The target is a helix-turn-helix domain-containing protein, possibly a single domain of it.

Target sequence: MTVLDEVIKNFRSASGLAKALEVTPMTVSQWRHRDKGKVPERHLMKIYELTGITPHELRPDIHPNPTSGLPLNINNNIADD

Starting minibinder sequence: HSEEELEETEEQRRLRERLLAAMEKSPLFKNYLKRQMKRQGMEFTPENIEKFLRKILSSPKDAEAMSRTARRIEKVARLLSQ

Backbone model:
């Protein structure tokens, strides 16, 4: 199960994810089946904002640092302070 | 660390209660919170959910971010339920 499959599960279906991202279901199908679960960078923030699944988790090839691309530091506020 | 949770304002309480209700109604928001809590090393229990939300809501920046997230997710959840 890829990280994209986990994202799709949050939206119940590939159609649900497509609707949330304002893309076609075929586009999501291509990410899933042709692109080996690689979602284009421009969608990573919205997926994070809706699911908590990070740009690093979806595209470690673009975001090799676990906190790279995150606008909020919620993940660390309780643990570090 | 207890000092950051010293007093919850009435506004914070109302928002926390609204977020808890949203979590119960929305699997999408519930999963979002579960993931955020997992990053903090917090088990997804009622007690920890309350603690997590009180901490978030005690920071104006984090409270605003959580409120925006909850509304964004609710809008999407409504769209998906049609």
């Amino acid at each position: 199960m890829t990280v994209l499959d986990e994202v799709i599960k949050n939206f119940r279906s590939a159609s649900g994810l497509a609707k949330a991202l304002e893309v076609t279901p075929m586009t999501v199908s291509q990410w899933r089946h042709r692109d080996k679960g690689k979602v284009p960078e421009r969608h990573l923030m919205k997926i994070y904002e809706l699911t908590g699944i990070t740009p690093h988790e979806l595209r470690p090839d673009i975001h090799p640092n676990p906190t790279s691309g995150l606008p909020l530091n919620i993940n660390n506020n309780i643990a570090d302070d | 660390h207890s000092e950051e949770e010293l007093e919850e304002t009435e506004e914070q309480r109302r928002l926390r209660e609204r977020l808890l209700a949203a979590m119960e109604k929305s699997p999408l928001f519930k999963n979002y919170l579960k993931r955020q809590m997992k990053r903090q090393g917090m088990e997804f229990t009622p007690e920890n959910i309350e603690k997590f939300l009180r901490k978030i809501l005690s920071s104006p920046k984090d409270a605003e971010a959580m409120s925006r997230t909850a509304r964004r997710i609710e809008k999407v959840a409504r769209l998906l339920s049609q």

Every structure and every change in binding described here is a computed prediction rather than a measurement.

Trial 1 makes the changes F52M/I73V. The binder's F52, in helix 3, rests against target I74 and I78, while its I73, in helix 4, touches target L50. The predicted verdict on binding: much worsened. The variant has no reliable placement on the target. Trading a rigid ring for a flexible chain may weaken one hydrophobic patch, and shortening isoleucine may weaken the other, but their effects cannot be separated. The starting design remains the incumbent, the best design so far.

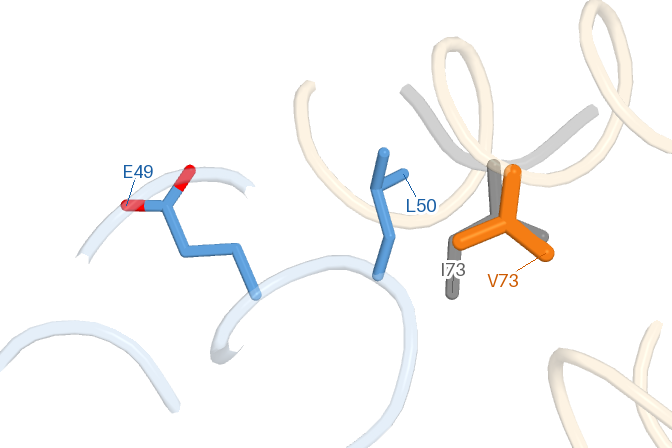
I73V beside target E49 and L50, with the old side chain in gray, the new one in orange and target residues in blue. Each close-up shows one of several predicted models, with close polar atoms joined by dashes; the text follows the consensus of the predictions, so the two can differ.

Trial 2 is N31L, in binder helix 2, where the asparagine hydrogen-bonds to target N10. This likely makes a far looser binder than the incumbent, and no dependable complex emerges. Leucine is similar in size, but its side chain cannot hydrogen-bond, so a polar partner for N10 seems to matter here.

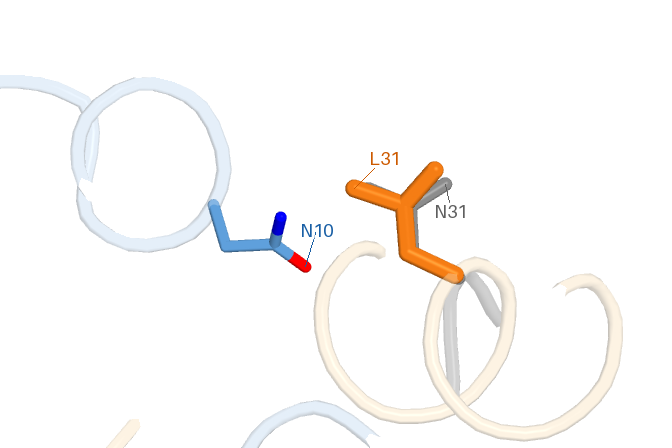
N31L with target N10.

Trial 3 is R39L, further along helix 2, where the arginine only grazes target G52, T54 and E57. The variant shows poorer predicted binding. Leucine merely brushes target Y48, L70 and N75, and binder L80 loses contact with target K19. A hydrophobic side chain apparently finds too little to cover here.

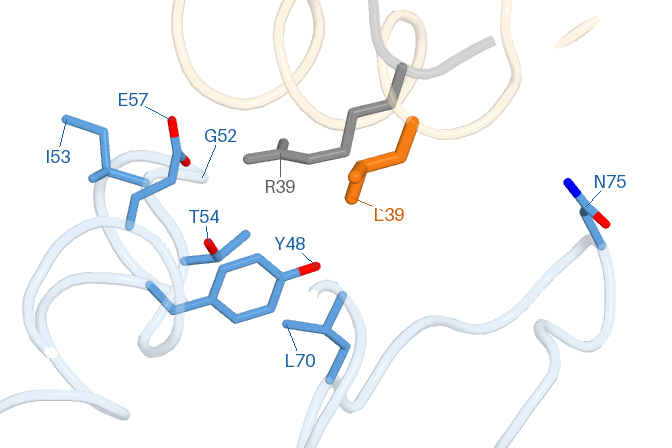
R39L among target Y48, G52, T54, E57, L70 and N75.

Trial 4, R39N/K55L, replaces the same loosely engaged arginine along with binder K55, which lies against target I78 from helix 3. In the model, the pair renders the binder stickier toward the target. N39 hydrogen-bonds to the backbone of target G52, L55 has no consistent partner, and binder L80 again leaves target K19. A short amide suits an exposed loop backbone and offers a bond that leucine could not, although K55L may also contribute. Both changes enter the incumbent.

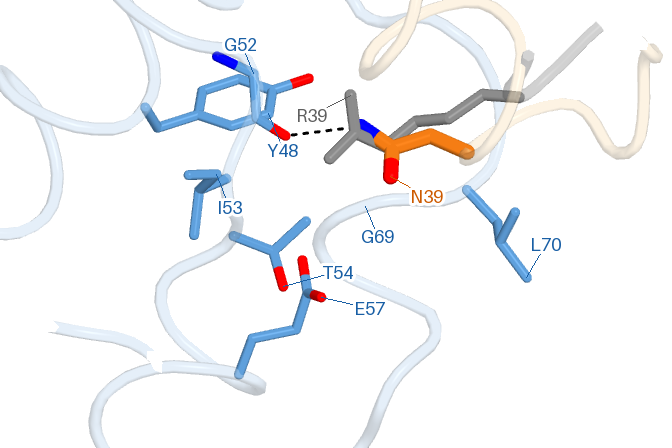
R39N near target Y48, G52, I53, T54 and E57.

Trial 5 is R35S/Q36F, at neighboring positions in helix 2. Binder R35 forms salt bridges with target E6 and E57 and lies over G52 and I53. Binder Q36 hydrogen-bonds to target Y48 and touches G52. The interface after these changes is plausibly far less stable, with no trustworthy pose predicted. Serine lacks the reach and charge to hold the glutamates, and phenylalanine cannot replace the hydrogen bond. Either loss could be responsible.

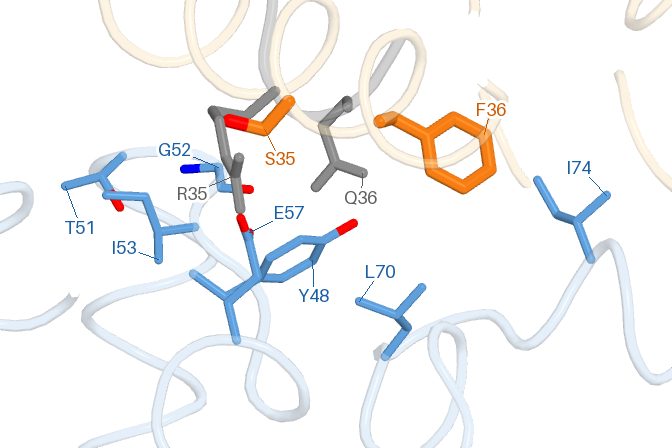
R35S/Q36F around target Y48, G52, I53 and E57.

Trial 6, Y32T/Q36R, changes that glutamine together with binder Y32, which covers target T51 and G52 one helical turn earlier. Introducing the pair is expected to lower binding sharply. The binder shifts on the target: T32 touches L50 and T51 and hydrogen-bonds to the L50 backbone, while R36 meets Y48 without a hydrogen bond. Binder L28 gains target F11, but binder I56 loses target I74. Shrinking one side chain while lengthening the other may spoil how helix 2 seats.

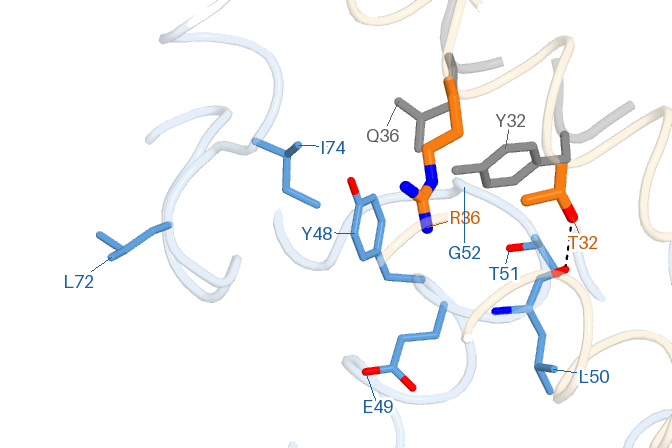
Y32T/Q36R beside target Y48, L50, T51 and G52.

Trial 7 is A65V, in binder helix 4, where the alanine scarcely reaches target I78. The computed verdict on binding: improved. Valine settles against target L72, and binder D62 now contacts that leucine too. The added methyl groups probably fill spare room beside a hydrophobic side chain in the target's C-terminal loop. A65V joins the incumbent.

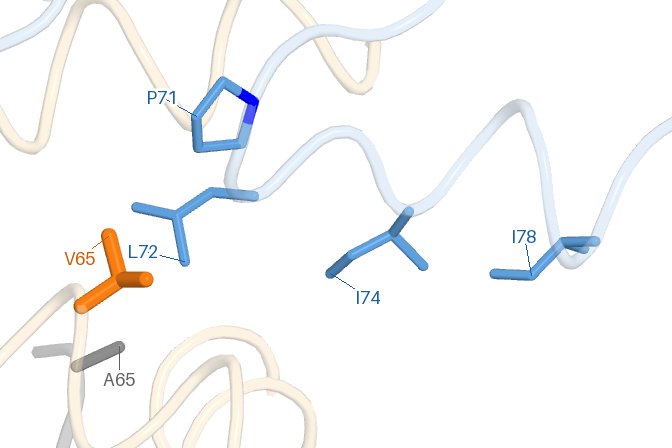
A65V with target P71, L72, I74 and I78.

Trial 8 is L28N, in helix 2, where the binder's leucine sits against target N10. The change likely leaves the binder much looser than the incumbent, and the model cannot place it convincingly. Although N10 is polar, target F11 and L50 are close by, so this site probably needs leucine's nonpolar bulk more than another amide.

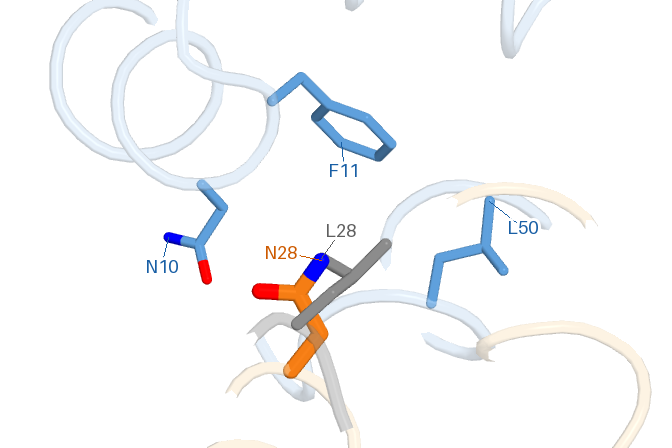
L28N near target N10, F11 and L50.

Trial 9 is L79E, near the end of binder helix 4, where the leucine lies along target K19. The L79E variant shows weaker binding in the prediction. Glutamate still touches K19 but forms no salt bridge with it. Binder N31 also loses its hydrogen bond to target N10, and binder V76 parts from target L50. Covering the lysine's hydrocarbon stem may be worth more than placing an opposite charge nearby.

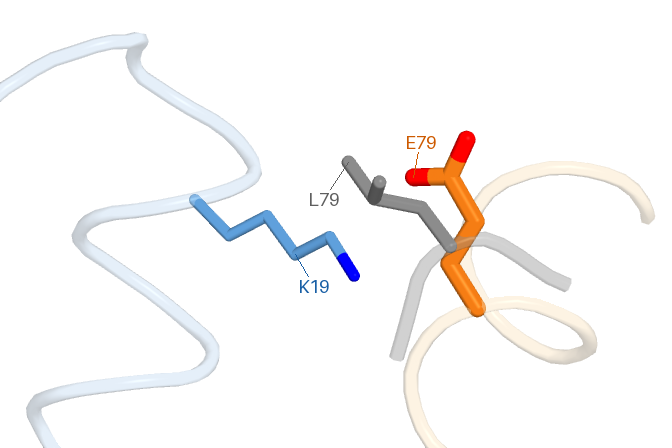
L79E with target K19.

Trial 10, Q36F/L79K, changes the same leucine and binder Q36, which now touches target L72 as well as G52 and its hydrogen-bond partner Y48. As modelled, this renders the binder far less sticky. F36 contacts target I74 instead. K79 stays against target K19, bonds to it through the backbone and forms a salt bridge with target E22. Binder R72 gains target L50, but binder Q40, I56 and V76 lose target I74, L72 and F11, respectively. The new salt bridge seems insufficient to offset the disruption.

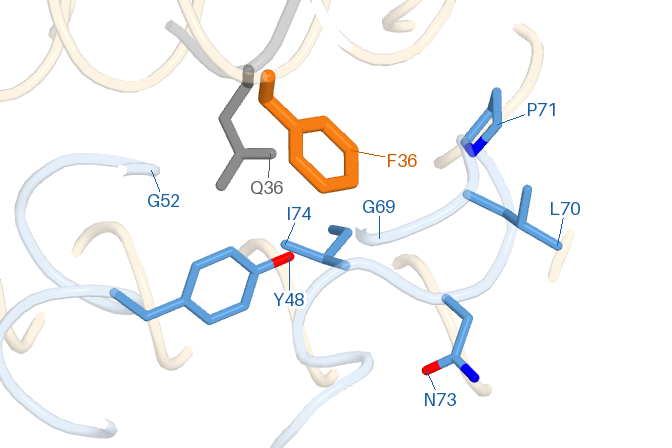
Q36F among target Y48, G52, L70, P71 and I74.

Trial 11 is I56Q, in binder helix 3, where the isoleucine nestles against target L72 and I74. The resulting interface is plausibly much less stable. Glutamine keeps no lasting target contact. Binder Y32 picks up target E49, but binder Q36 loses target G52 and L72, and binder Q40 loses target I74. The isoleucine appears to hold the hydrophobic loop where helix 2 can also reach it.

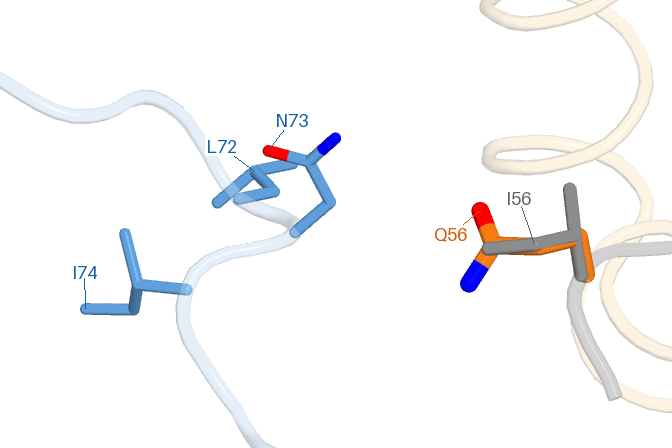
I56Q beside target L72, N73 and I74.

Trial 12 is L80P, at the end of binder helix 4, where the leucine contacts target F11, G16 and K19. Introducing proline is predicted to reduce binding greatly, and no credible pose is found. Proline lacks both leucine's reach and the backbone NH that sustains a helix, so it probably uncovers this patch and distorts the last turn.

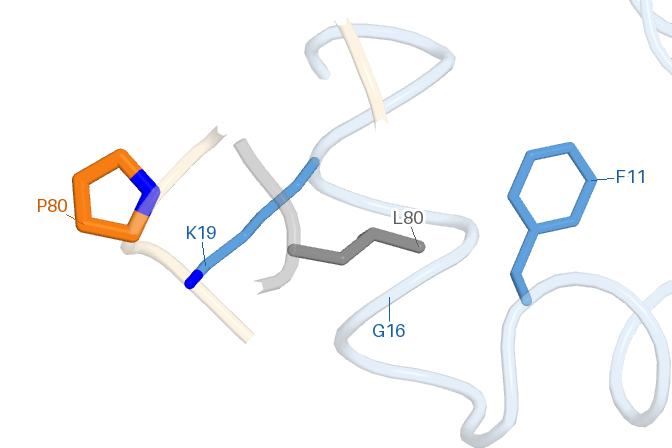
L80P, with the variant laid onto the earlier design's pose, near target F11, G16 and K19.

Trial 13 is R35D/V76I. Binder R35 pairs with target E6 and E57, and binder V76, in helix 4, touches target F11 and L50. The predicted verdict: binding is much worsened, with no reliable arrangement of the two proteins. Aspartate would put a negative charge beside acidic residues, making repulsion a natural suspect. The larger isoleucine could also crowd its site, and neither change is tested alone.

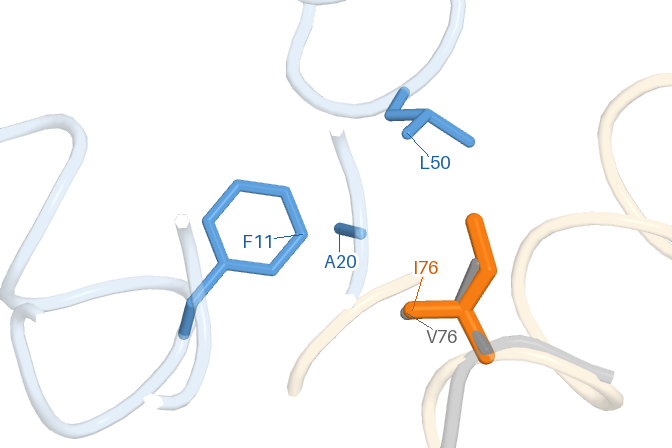
V76I, with the variant laid onto the earlier design's pose, beside target F11, A20 and L50.

Trial 14, N31E/F52L, replaces the binder asparagine that hydrogen-bonds to target N10 and the binder phenylalanine that touches target I74. Relative to the incumbent, this likely gives a far looser binder, again without a dependable pose. Glutamate is longer, charged and unable to donate a hydrogen bond, while leucine offers less surface than the ring. The result echoes the earlier changes at both positions without showing which matters more.

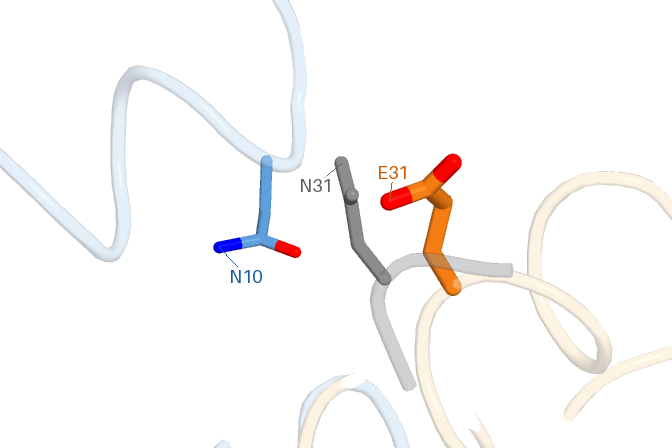
N31E with target N10.

Trial 15 is D62N/T69S, both in helix 4. Binder D62 touches target L72, and binder T69 only skims target E49. The variant shows better predicted binding. N62 keeps L72 and hydrogen-bonds to target N76 and the backbone of target N73, while S69 hydrogen-bonds to the backbone of target E49. Binder Y32, V65 and M66 gain target E49, P71 and L72, respectively, though Y32 loses target G52 and binder I56 loses target I74. Asparagine supplies a donor that aspartate lacks, and the slimmer serine may approach the backbone more easily. Either or both could account for the gain, and both pass into the incumbent.

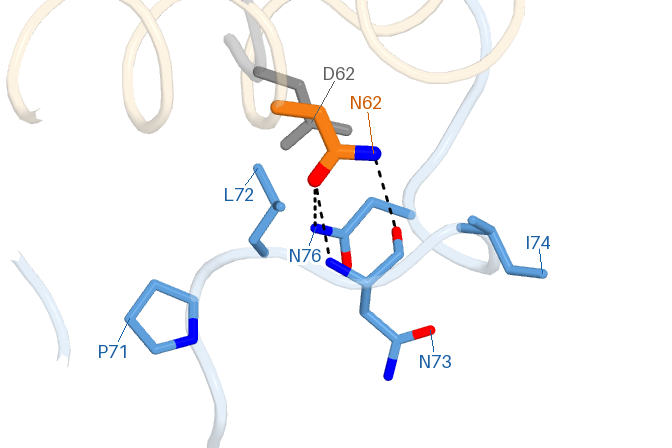
D62N among target P71, L72, N73, I74 and N76.

Trial 16 is Q36F/N62E. Binder Q36 hydrogen-bonds to target Y48, and binder N62 to target N73 and N76. In the prediction, the pair renders the binder much less sticky toward the target. F36 touches Y48 and E62 touches target I74, but the hydrogen bonds are gone. Binder Y32 regains target G52, while binder L28 and M66 lose target F11 and L72, respectively. Removing amides that can both donate and accept hydrogen bonds is a plausible cause.

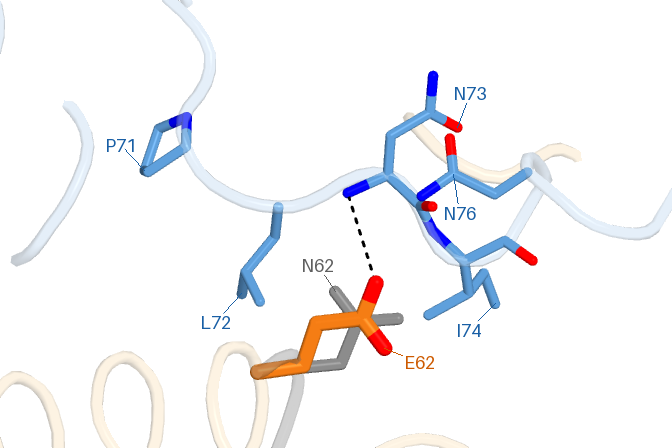
N62E near target L72, N73, I74 and N76.

Trial 17 is P27E/S59T. Binder P27, in helix 2, just brushes target R12, and binder S59, in a loop, grazes target N76 and N77. The interface afterward is plausibly about as stable as before. Neither new residue holds a target contact. Binder I56 regains target I74, while binder N62 rests less closely on target N76. These positions seem too peripheral to matter much, and the incumbent stays.

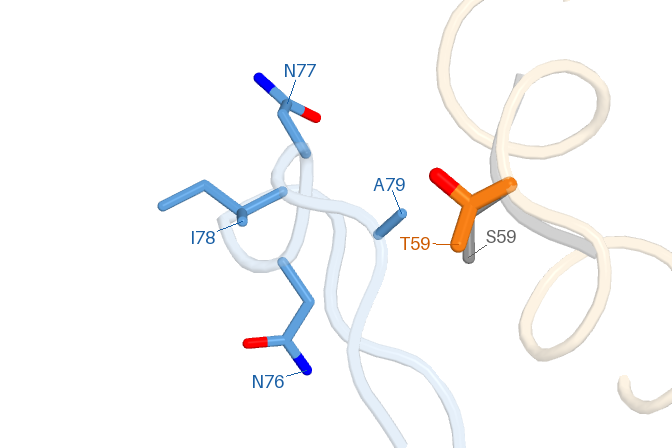
S59T with target N76, N77, I78 and A79.

Trial 18 is E3L, in the binder's N-terminal loop, where the glutamate has no regular target partner. Introducing leucine is expected to leave binding essentially intact. It makes only glancing contact with target D81, an acidic terminal residue with little to offer a hydrophobic side chain. The change is not kept.

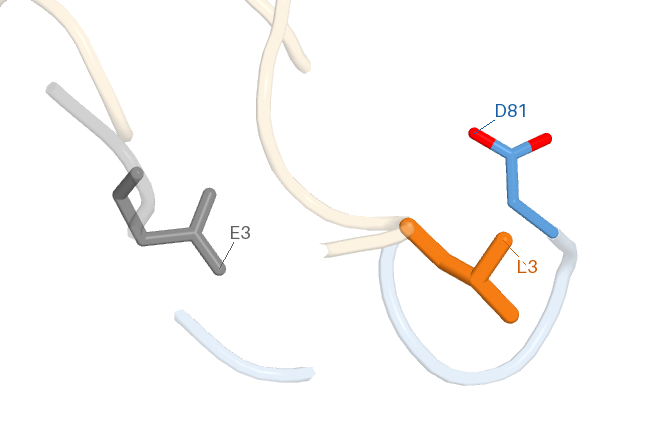
E3L, with the old binder laid onto the new pose, near target D81.

The best design overall comes from trial 15 and carries R39N/K55L/D62N/A65V/T69S. It is predicted to bind far better than the starting design, with a confidently modelled interface.

Final sequence: HSEEELEETEEQRRLRERLLAAMEKSPLFKNYLKRQMKNQGMEFTPENIEKFLRLILSSPKNAEVMSRSARRIEKVARLLSQ

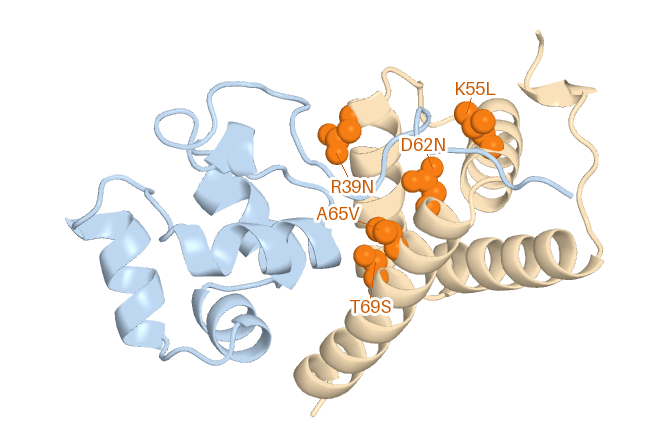
The whole final complex, with the target in pale blue, the binder in pale orange and side chains that differ from the start as orange spheres.

The predictions favor a binder that covers two hydrophobic regions of this target. Around target F11, A20 and L50 and the stem of K19, they favor aliphatic side chains, supplied by binder L28, I73, V76, L79 and L80. Around target P71, L72 and I74, they favor the nonpolar cluster of binder F52, L55, I56, V65 and M66. Single changes give the clearest support to L28, I56, V65, L79 and L80.

Around these regions, the predictions favor well-placed polar groups. Binder R35 supplies positive charge for target E6 and E57, as binder R72 does for target E49, and the ring of binder Y32 covers target E49 and T51. Binder Q36 hydrogen-bonds to target Y48, while binder N39, Q40, N62 and S69 bond to the target's backbone through amides or a small hydroxyl. Asparagine also appears preferred at binder position 31, although its bond to target N10 is not evident in the final model.

The predictions disfavor polar replacements at binder positions 28 and 56, leucine at 31 or 39, glutamate at 79 and proline at 80. Every variant that replaces binder R35, Q36 or F52 also fares much worse, though always alongside another change. The peripheral changes at binder positions 3, 27 and 59 bring no clear predicted benefit.